Client: The target is an immunity protein 63 domain-containing protein from Flavobacteriaceae, and its site spans helices, strands and loops.

The target sequence is: MDILEIEKIIKNFSDLSFIGLSFKLPVYTEGDFYIIGVDYEDKIGVNHSNHSVYSLSESILFINSSLNQLLDCLLFFTKNFDFQEEYSDTLRSEKLKTIKSHFLKIDTPCLDSNTWWSYILEQVEEGIL

The starting binder, an antibody Fv, is: VH: EVQLVQSGAEVKKPGASVKVSCKASGYPFIFQAMHWVRQAPGQGLEWIGGINPRFGKAFYRRKFQGRVTMTADTSTSTVYMELSSLRSEDTAVYYCARLDVSFGSMDYWGQGTLVTVSS VL: DVQVTQSPSSLSASVGDRVTITCRSSESIEDSDDSNGLSWYLHKPGKAPQLLIYEISTLASGVPDRFSGSGSGTDFTLTISSLQPEDFATYYCQQKRNGIRTFGQGTKVEIK

Backbone model:
Amino acid sequence: MDILEIEKIIKNFSDLSFIGLSFKLPVYTEGDFYIIGVDYEDKIGVNHSNHSVYSLSESILFINSSLNQLLDCLLFFTKNFDFQEEYSDTLRSEKLKTIKSHFLKIDTPCLDSNTWWSYILEQVEEGIL
Amino acid sequence: EVQLVQSGAEVKKPGASVKVSCKASGYPFIFQAMHWVRQAPGQGLEWIGGINPRFGKAFYRRKFQGRVTMTADTSTSTVYMELSSLRSEDTAVYYCARLDVSFGSMDYWGQGTLVTVSS
Amino acid sequence: DVQVTQSPSSLSASVGDRVTITCRSSESIEDSDDSNGLSWYLHKPGKAPQLLIYEISTLASGVPDRFSGSGSGTDFTLTISSLQPEDFATYYCQQKRNGIRTFGQGTKVEIK
Repeated sequence: MDILEIEKIIKNFSDLSFIGLSFKLPVYTEGDFYIIGVDYEDKIGVNHSNHSVYSLSESILFINSSLNQLLDCLLFFTKNFDFQEEYSDTLRSEKLKTIKSHFLKIDTPCLDSNTWWSYILEQVEEGIL
Repeated sequence: EVQLVQSGAEVKKPGASVKVSCKASGYPFIFQAMHWVRQAPGQGLEWIGGINPRFGKAFYRRKFQGRVTMTADTSTSTVYMELSSLRSEDTAVYYCARLDVSFGSMDYWGQGTLVTVSS
Repeated sequence: DVQVTQSPSSLSASVGDRVTITCRSSESIEDSDDSNGLSWYLHKPGKAPQLLIYEISTLASGVPDRFSGSGSGTDFTLTISSLQPEDFATYYCQQKRNGIRTFGQGTKVEIK
């Protein structure tokens, strides 16, 4: 997967709003990563060797095993969870179960401990989303 | 190492507002929550509420709803708590605390900010 | 809101004593998806509170193993197996339920 192929993919999702994550063009190389966007102040990179997606801050934080799996997870999350809604605890728990079940089918490693998605879904579980 | 540094002591009159800051360092700010707890003289700990800095979404104990506002500035890793319509009963030490979302616990605490409300 | 009551409100003890503090909540934590929401904190005058135990029985980092937590449902216990000079403080349990966090009124452990 090269820069042009990555740019084609993320260009199609430029309008998606992802809880602070946004894709940025142009894609450029920095160290072992293609930089494809940001999550607030953290760069989002695709590793050259394994093609996995990481959040790059003071530590490297795994997000998804591939860019396409990241996009599938982001689209499913935004379709099934709205940050502007106030959910009852019961409804929030049901949505969380649905999201986790689907994420495990898309990309099992994305819900390992200490991943980008694991922190986000723990925030949903705490009820402060 | 995780550090939470709060703004200095405040003296206020009844009816005024106070805004306390809490600057975080040593961890990825947008991945944890920040909660506020106070202790009035001779009293126990009282939870006020919390904020998720990633989403800018706060929630408050019902007692404080309408008088408290929590905000976050991700560019400076700082959380603010503003309490309005102050009463003498609001005299307390106000603590910020990082909530570790994996364990649901307040594992690191700021040094506290004394807010005194007197006429 | 959940009500949380600690017992005793205060106690006097000597170094080396076994100390037991109980925490009772008005609602069980077992019927919520955020059910691991009982923690214990230590607070000394002039200091910030310190996390001792989270998720009922798990020691926080750096907390000595003389502290232990147990319980289920509505009844929880903090035990200090052999009280040390640095353990004289006020202890609080804290329950989380439905996004709301409630502290007990505290238990002051004083030197005899």

Consultant: The site mixes hydrophobic residues, including Ile19, Tyr40, Trp116, Tyr119 and Ile128, with acidic ones such as Asp39 and Glu126. Numbering runs sequentially along each chain. All structures and binding changes here are computed predictions, not observations.

Client: Each mutant is compared with the working design, the best so far. The first is heavy-chain F31L in CDR-H1, where Phe31 rests against the target's Leu61, Trp116 and Tyr119. What happens?

Consultant: Predicted affinity rises sharply, and this becomes the working design. Leucine keeps the contacts with Trp116 and Tyr119 but leaves Leu61, while heavy-chain Ile30 gains contact with target Asp39. A smaller hydrophobic side chain probably fits more easily beside the two rings.

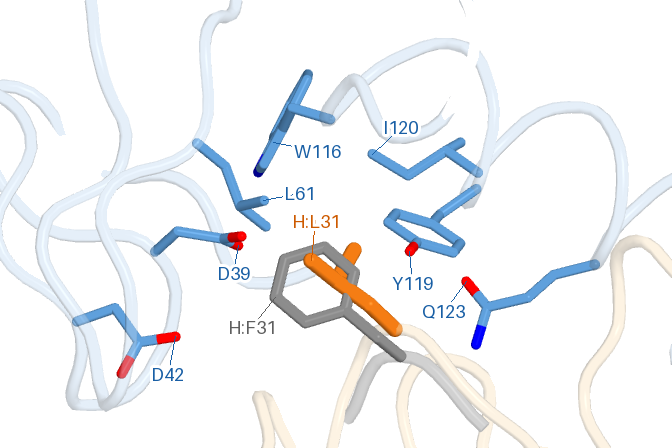
Heavy-chain F31L is shown with the old side chain gray, the new one orange, and target residues including Leu61, Trp116 and Tyr119 blue. Here and below, any dashes link polar atoms that lie close in one sampled model; some don't hold up in repeat predictions, and the text doesn't count them.

Client: What about heavy-chain F55Y in CDR-H2? Phe55 touches the target's Ile19, Phe83 and Val124.

Consultant: Predicted affinity falls, so phenylalanine stays. Tyrosine retains only the Phe83 contact, suggesting that the ring cannot sit the same way with a hydroxyl added.

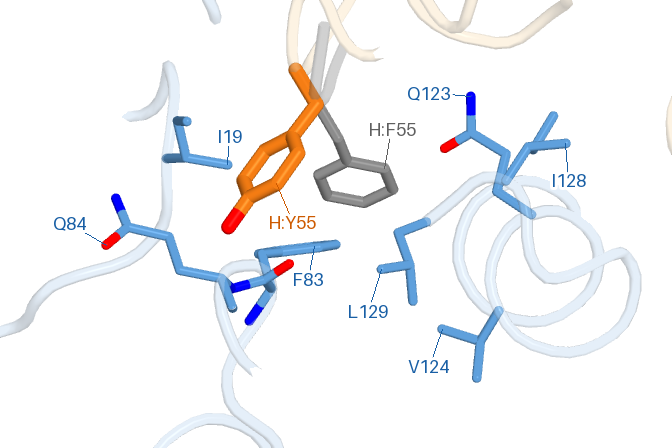
Heavy-chain F55Y is shown with target Ile19, Phe83 and Val124.

Client: Next come light-chain N98Y and G99A together, in CDR-L3. Asn98 grazes target Asp89, and Gly99 has no lasting contact.

Consultant: The pair is predicted to be beneficial, and both are carried forward. Tyr98 lies against Asp89, while Ala99 touches target Ile128 and makes a backbone-to-backbone hydrogen bond with target Glu126. The loop seems better seated, though neither replacement can be credited alone.

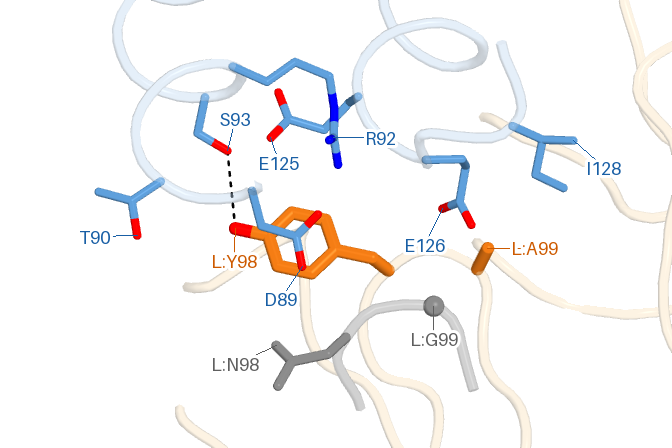
Light-chain N98Y and G99A appear with target Asp89, Glu126 and Ile128, the old binder overlaid on the new pose.

Client: And light-chain Y98D, replacing that tyrosine against target Asp89?

Consultant: It is predicted to be deleterious, so tyrosine remains. The new aspartate sits near Asp89, where the two negative charges probably repel. Light-chain Ala99 also loses target Ile128.

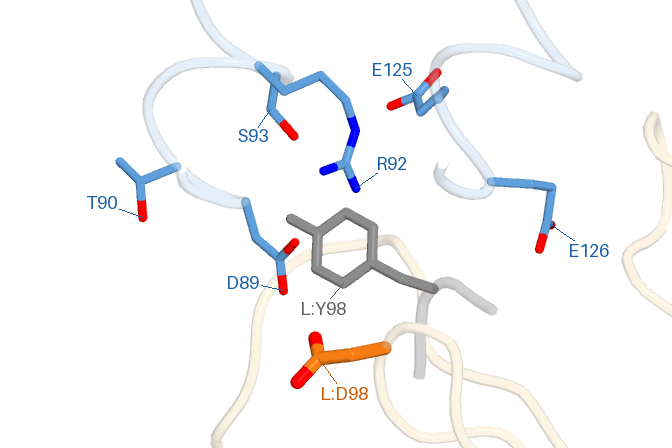
Light-chain Y98D is shown with target Asp89 and Arg92.

Client: Another mutant combines heavy-chain Q32Y and F55E. Gln32 touches target Tyr119 and hydrogen-bonds through its backbone to target Gln123. Phe55 now contacts the target's Ile19, Phe83, Val124 and Leu129.

Consultant: Together they are predicted to be neutral, and neither is kept. Tyr32 touches and hydrogen-bonds to Tyr119. Glu55 retains only Ile19 from the hydrophobic patch, and its backbone bonds to target Tyr40. New hydrogen bonds may offset lost packing, but the separate effects are unknown.

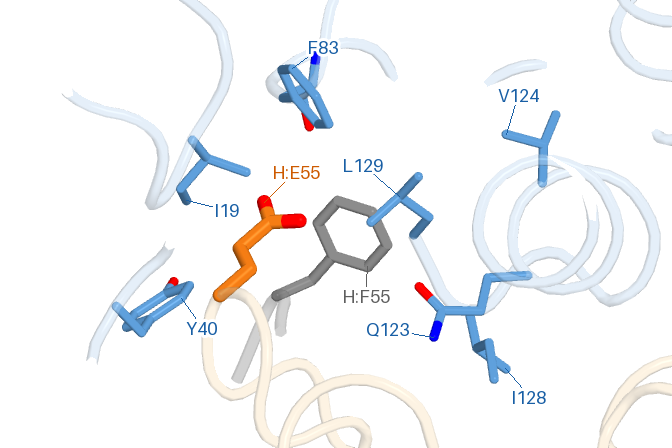
Heavy-chain F55E is shown with target Ile19, Tyr40 and Phe83.

Client: What if heavy-chain Q32Y comes with I30L? Ile30 lies against the target's Asp39 and Tyr40 and, like Gln32, bonds through its backbone to target Gln123.

Consultant: Predicted affinity falls steeply, and the pair is dropped. Leu30 still touches Asp39 and Tyr40, but both positions lose their bonds to Gln123, and Tyr32 only brushes the target. The different branching of leucine may shift the loop, although this mutant cannot assign the blame.

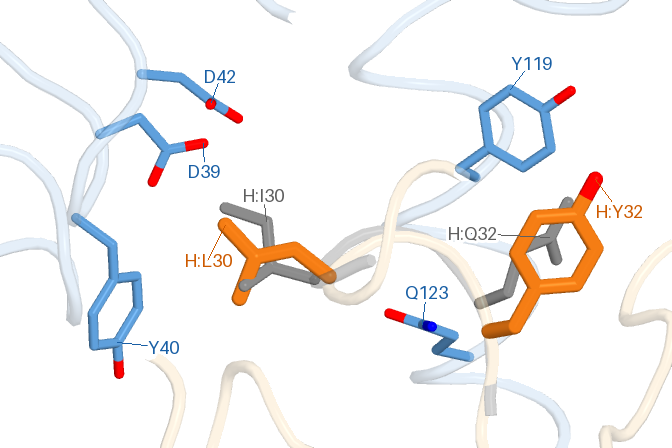
Heavy-chain I30L and Q32Y appear with target Asp39, Tyr40, Tyr119 and Gln123.

Client: How does heavy-chain R54S fare? Arg54 forms a salt bridge with target Asp39, hydrogen-bonds with the target's Ile19 backbone and Tyr40, and leans on Tyr40 and Ile120.

Consultant: It is predicted to be strongly deleterious. Serine hardly reaches Ile19 and Tyr40, and the salt bridge disappears. Arginine stays, probably supplying both the length and the charge that suit this spot.

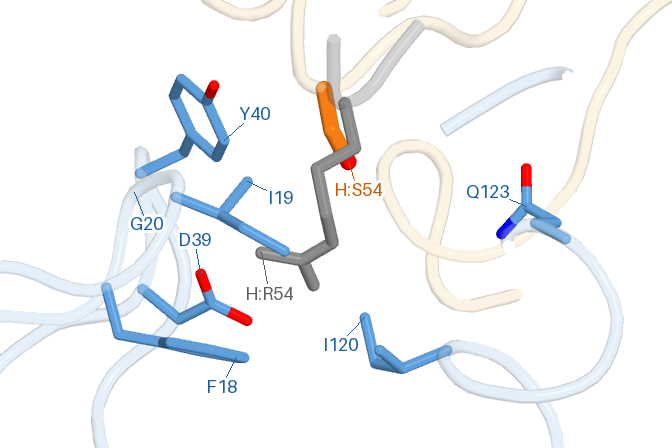
Heavy-chain R54S is shown with target Ile19, Asp39, Tyr40 and Ile120.

Client: And heavy-chain Q32R, at the glutamine contacting the target's Tyr119 and Gln123?

Consultant: There is a large fall in predicted affinity, so glutamine remains. Arginine only skims those residues, and heavy-chain Val101 loses contact with Gln123. The new charge finds no acidic partner, which may make it costly to accommodate.

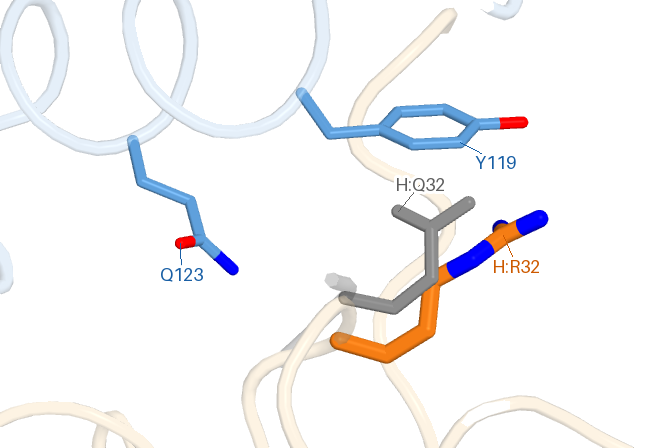
Heavy-chain Q32R is shown with target Tyr119 and Gln123.

Client: Heavy-chain G50S changes a CDR-H2 glycine that just grazes target Ile128. What follows?

Consultant: Predicted affinity falls sharply, and glycine stays. Serine has the same faint contact, so that does not explain the result. Heavy-chain Leu31 loses the target's Trp116 and Ile120, which could reflect a wider shift.

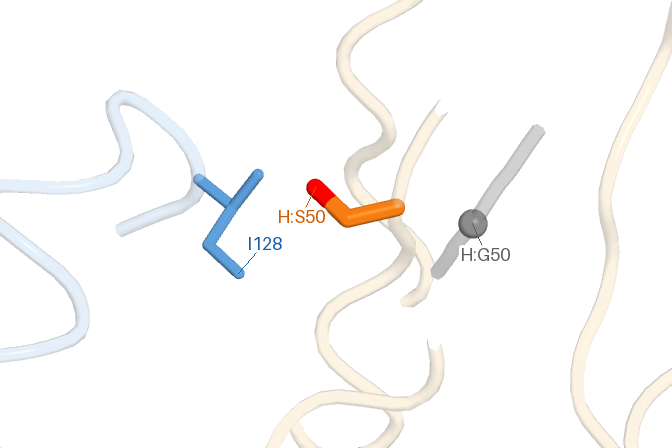
Heavy-chain G50S is shown with target Ile128.

Client: What about heavy-chain L31Y? Leu31 currently sits against the target's Trp116, Tyr119 and Ile120.

Consultant: This replacement is predicted to be highly deleterious and is discarded. Tyrosine hydrogen-bonds to the target's Asp39, Ser55 and Trp116 and touches Leu61, Trp116 and Tyr119. However, heavy-chain Ile30 loses Asp39, and heavy-chain Lys57 loses target Leu129. As with the original phenylalanine, a ring seems too bulky here, even with added hydrogen bonds.

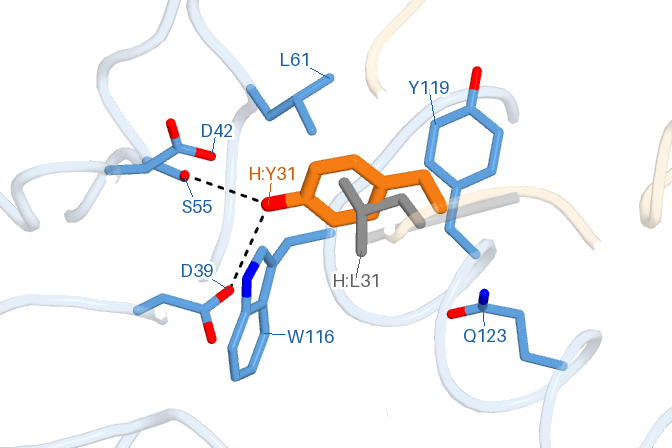
Heavy-chain L31Y is shown with target Asp39, Ser55, Trp116 and Tyr119.

Client: Light-chain Arg101 in CDR-L3 forms a salt bridge with target Glu126. What does R101Y do?

Consultant: Predicted affinity falls a long way, so arginine is retained. Tyrosine hydrogen-bonds to Glu126, but the salt bridge goes, as does the one from light-chain Lys96. A neutral hydrogen bond apparently cannot replace two charge pairs.

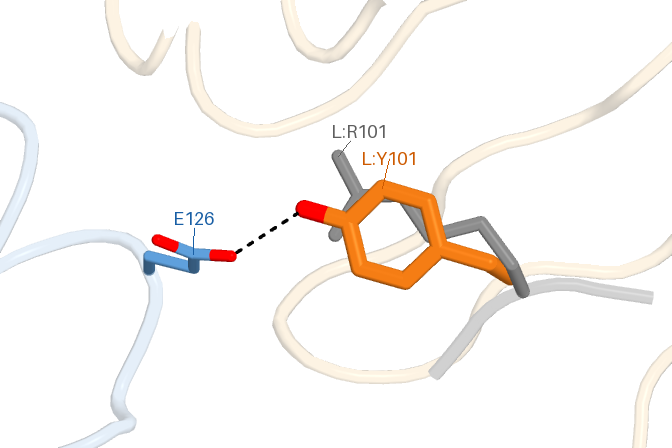
Light-chain R101Y is shown with target Glu126.

Client: And heavy-chain N52R? Asn52 hydrogen-bonds to target Gln123 and touches both it and target Ile128.

Consultant: The mutant is predicted to be strongly deleterious and is set aside. Arginine touches both residues and adds a salt bridge to target Glu126, but loses the hydrogen bond. Heavy-chain Ile30 loses its bond to Gln123 too. A short polar side chain probably fits better than a long charged one.

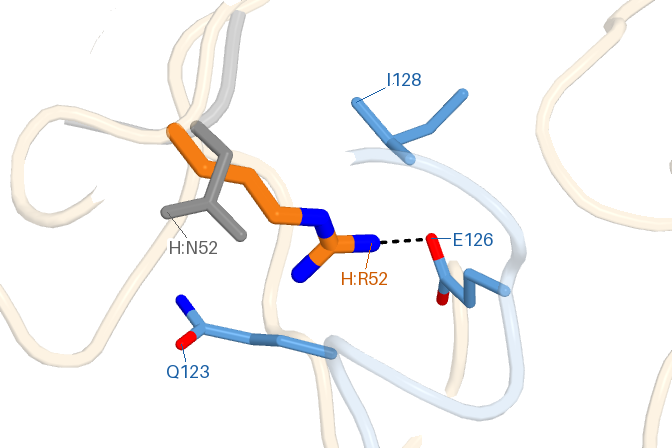
Heavy-chain N52R is shown with target Gln123, Glu126 and Ile128.

Client: Now take heavy-chain I30H with L31E. Ile30 contacts the target's Asp39, Tyr40 and Gln123, and Leu31 its Trp116, Tyr119 and Ile120.

Consultant: Predicted affinity falls greatly, and neither is kept. The modelled pose is too uncertain to describe new contacts. Losing two hydrophobic side chains while adding negative charge near Asp39 is a plausible cause, but only a guess.

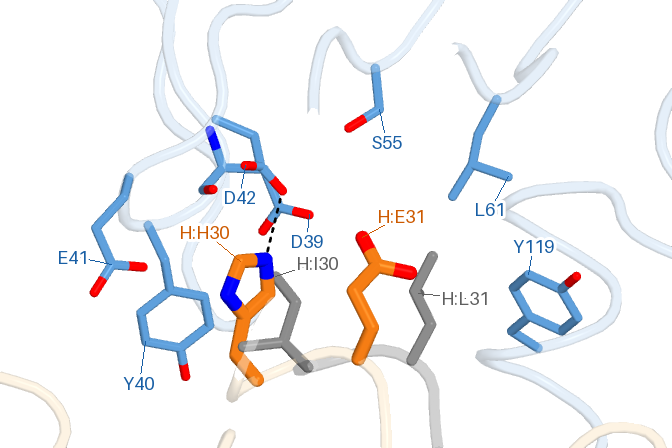
Heavy-chain I30H and L31E appear with target Asp39, Tyr40 and Tyr119.

Client: What of heavy-chain I30Y alone, at that isoleucine beside the target's Asp39 and Tyr40?

Consultant: It is predicted to be severely deleterious, so isoleucine stays. Tyrosine preserves the old contacts and adds a hydrogen bond to target Asp42, so its own contacts offer no explanation. Its bulk may shift the binder, since heavy-chain Lys57 loses its bond to target Leu129 and light-chain Ala99 leaves target Ile128.

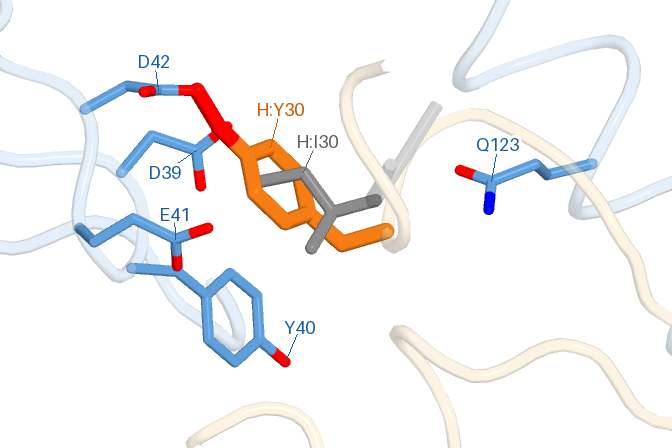
Heavy-chain I30Y is shown with target Asp39, Tyr40 and Asp42.

Client: Heavy-chain Gly26 in CDR-H1 hydrogen-bonds through its backbone to target Glu58. How does G26Q compare?

Consultant: Predicted affinity is about unchanged, and the working design stands. The bond persists, and heavy-chain Tyr27 adds another backbone bond to Glu58. The side chain probably matters little because the backbone makes the contact.

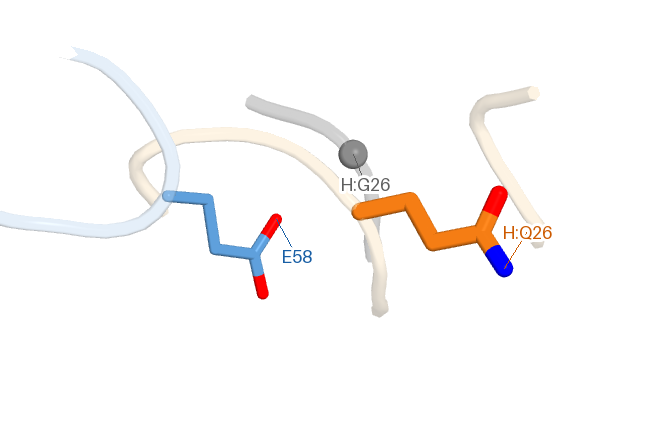
Heavy-chain G26Q is shown with target Glu58.

Client: And heavy-chain L99Q in CDR-H3, where Leu99 now only brushes target Glu126?

Consultant: Predicted affinity rises, and the replacement joins the working design. Glutamine hydrogen-bonds to Glu126, and its amide likely suits the carboxylate better than a hydrocarbon does. Among other shifts, heavy-chain Asn52 gains a bond to the backbone of target Ile128, while heavy-chain Leu31 loses target Trp116.

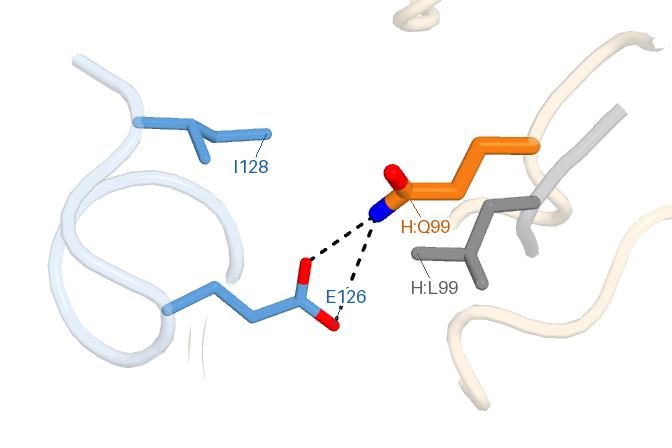
Heavy-chain L99Q is shown with target Glu126 and Ile128.

Client: What about light-chain A99Y? Ala99 has its backbone-to-backbone bond with target Glu126.

Consultant: It is predicted to be neutral, so alanine stays. Tyrosine keeps the bond and touches target Ile128, while light-chain Ser35 loses a bond to the backbone of target Glu125. The gain and loss may cancel.

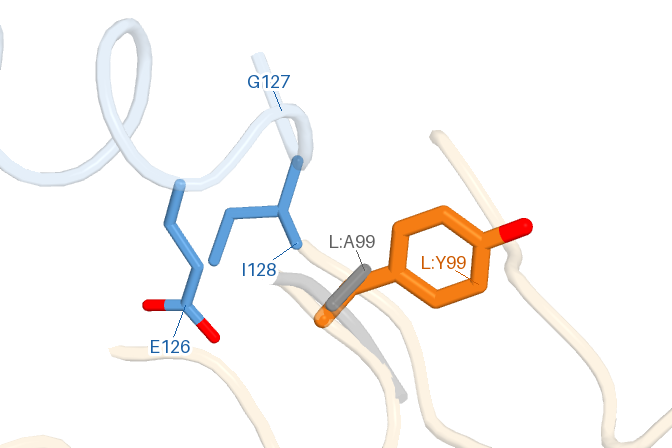
Light-chain A99Y is shown with target Glu126, Gly127 and Ile128.

Client: Which design is best overall?

Consultant: The one carrying heavy-chain F31L and L99Q with light-chain N98Y and G99A. Its predicted affinity is far above that of the start, and its interface is modelled with confidence.

Its sequence is: VH: EVQLVQSGAEVKKPGASVKVSCKASGYPFILQAMHWVRQAPGQGLEWIGGINPRFGKAFYRRKFQGRVTMTADTSTSTVYMELSSLRSEDTAVYYCARQDVSFGSMDYWGQGTLVTVSS VL: DVQVTQSPSSLSASVGDRVTITCRSSESIEDSDDSNGLSWYLHKPGKAPQLLIYEISTLASGVPDRFSGSGSGTDFTLTISSLQPEDFATYYCQQKRYAIRTFGQGTKVEIK

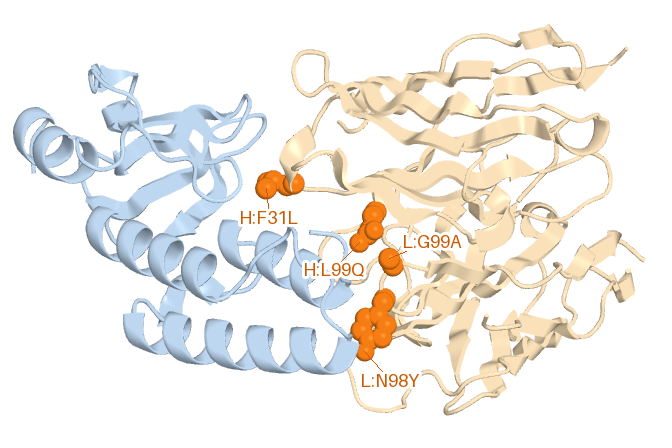
The whole final complex shows the target in pale blue, the binder in pale orange, and side chains that differ from the start as orange spheres.

Client: So what does this target want from a binder?

Consultant: The predictions favor surrounding target Glu126 with complementary partners: positive charges from light-chain Lys96 and Arg101, an amide from heavy-chain Gln99, and a backbone bond from light-chain position 99, where alanine and tyrosine both serve. Beside target Asp89, they prefer tyrosine to an acid at light-chain position 98.

On the heavy chain, they favor Arg54 reaching target Asp39, a compact Asn52 bonding to target Gln123, and Phe55 over tyrosine on the target's Ile19 and Phe83. They also favor aliphatic side chains in CDR-H1, with Ile30 against target Tyr40 and Leu31 against target Tyr119.

They argue against rings at heavy-chain positions 30 and 31, arginine at 32 or 52, and even a serine in place of Gly50. Extra contacts alone are a poor guide here, because several mutants gain a hydrogen bond or salt bridge while predicted affinity falls sharply.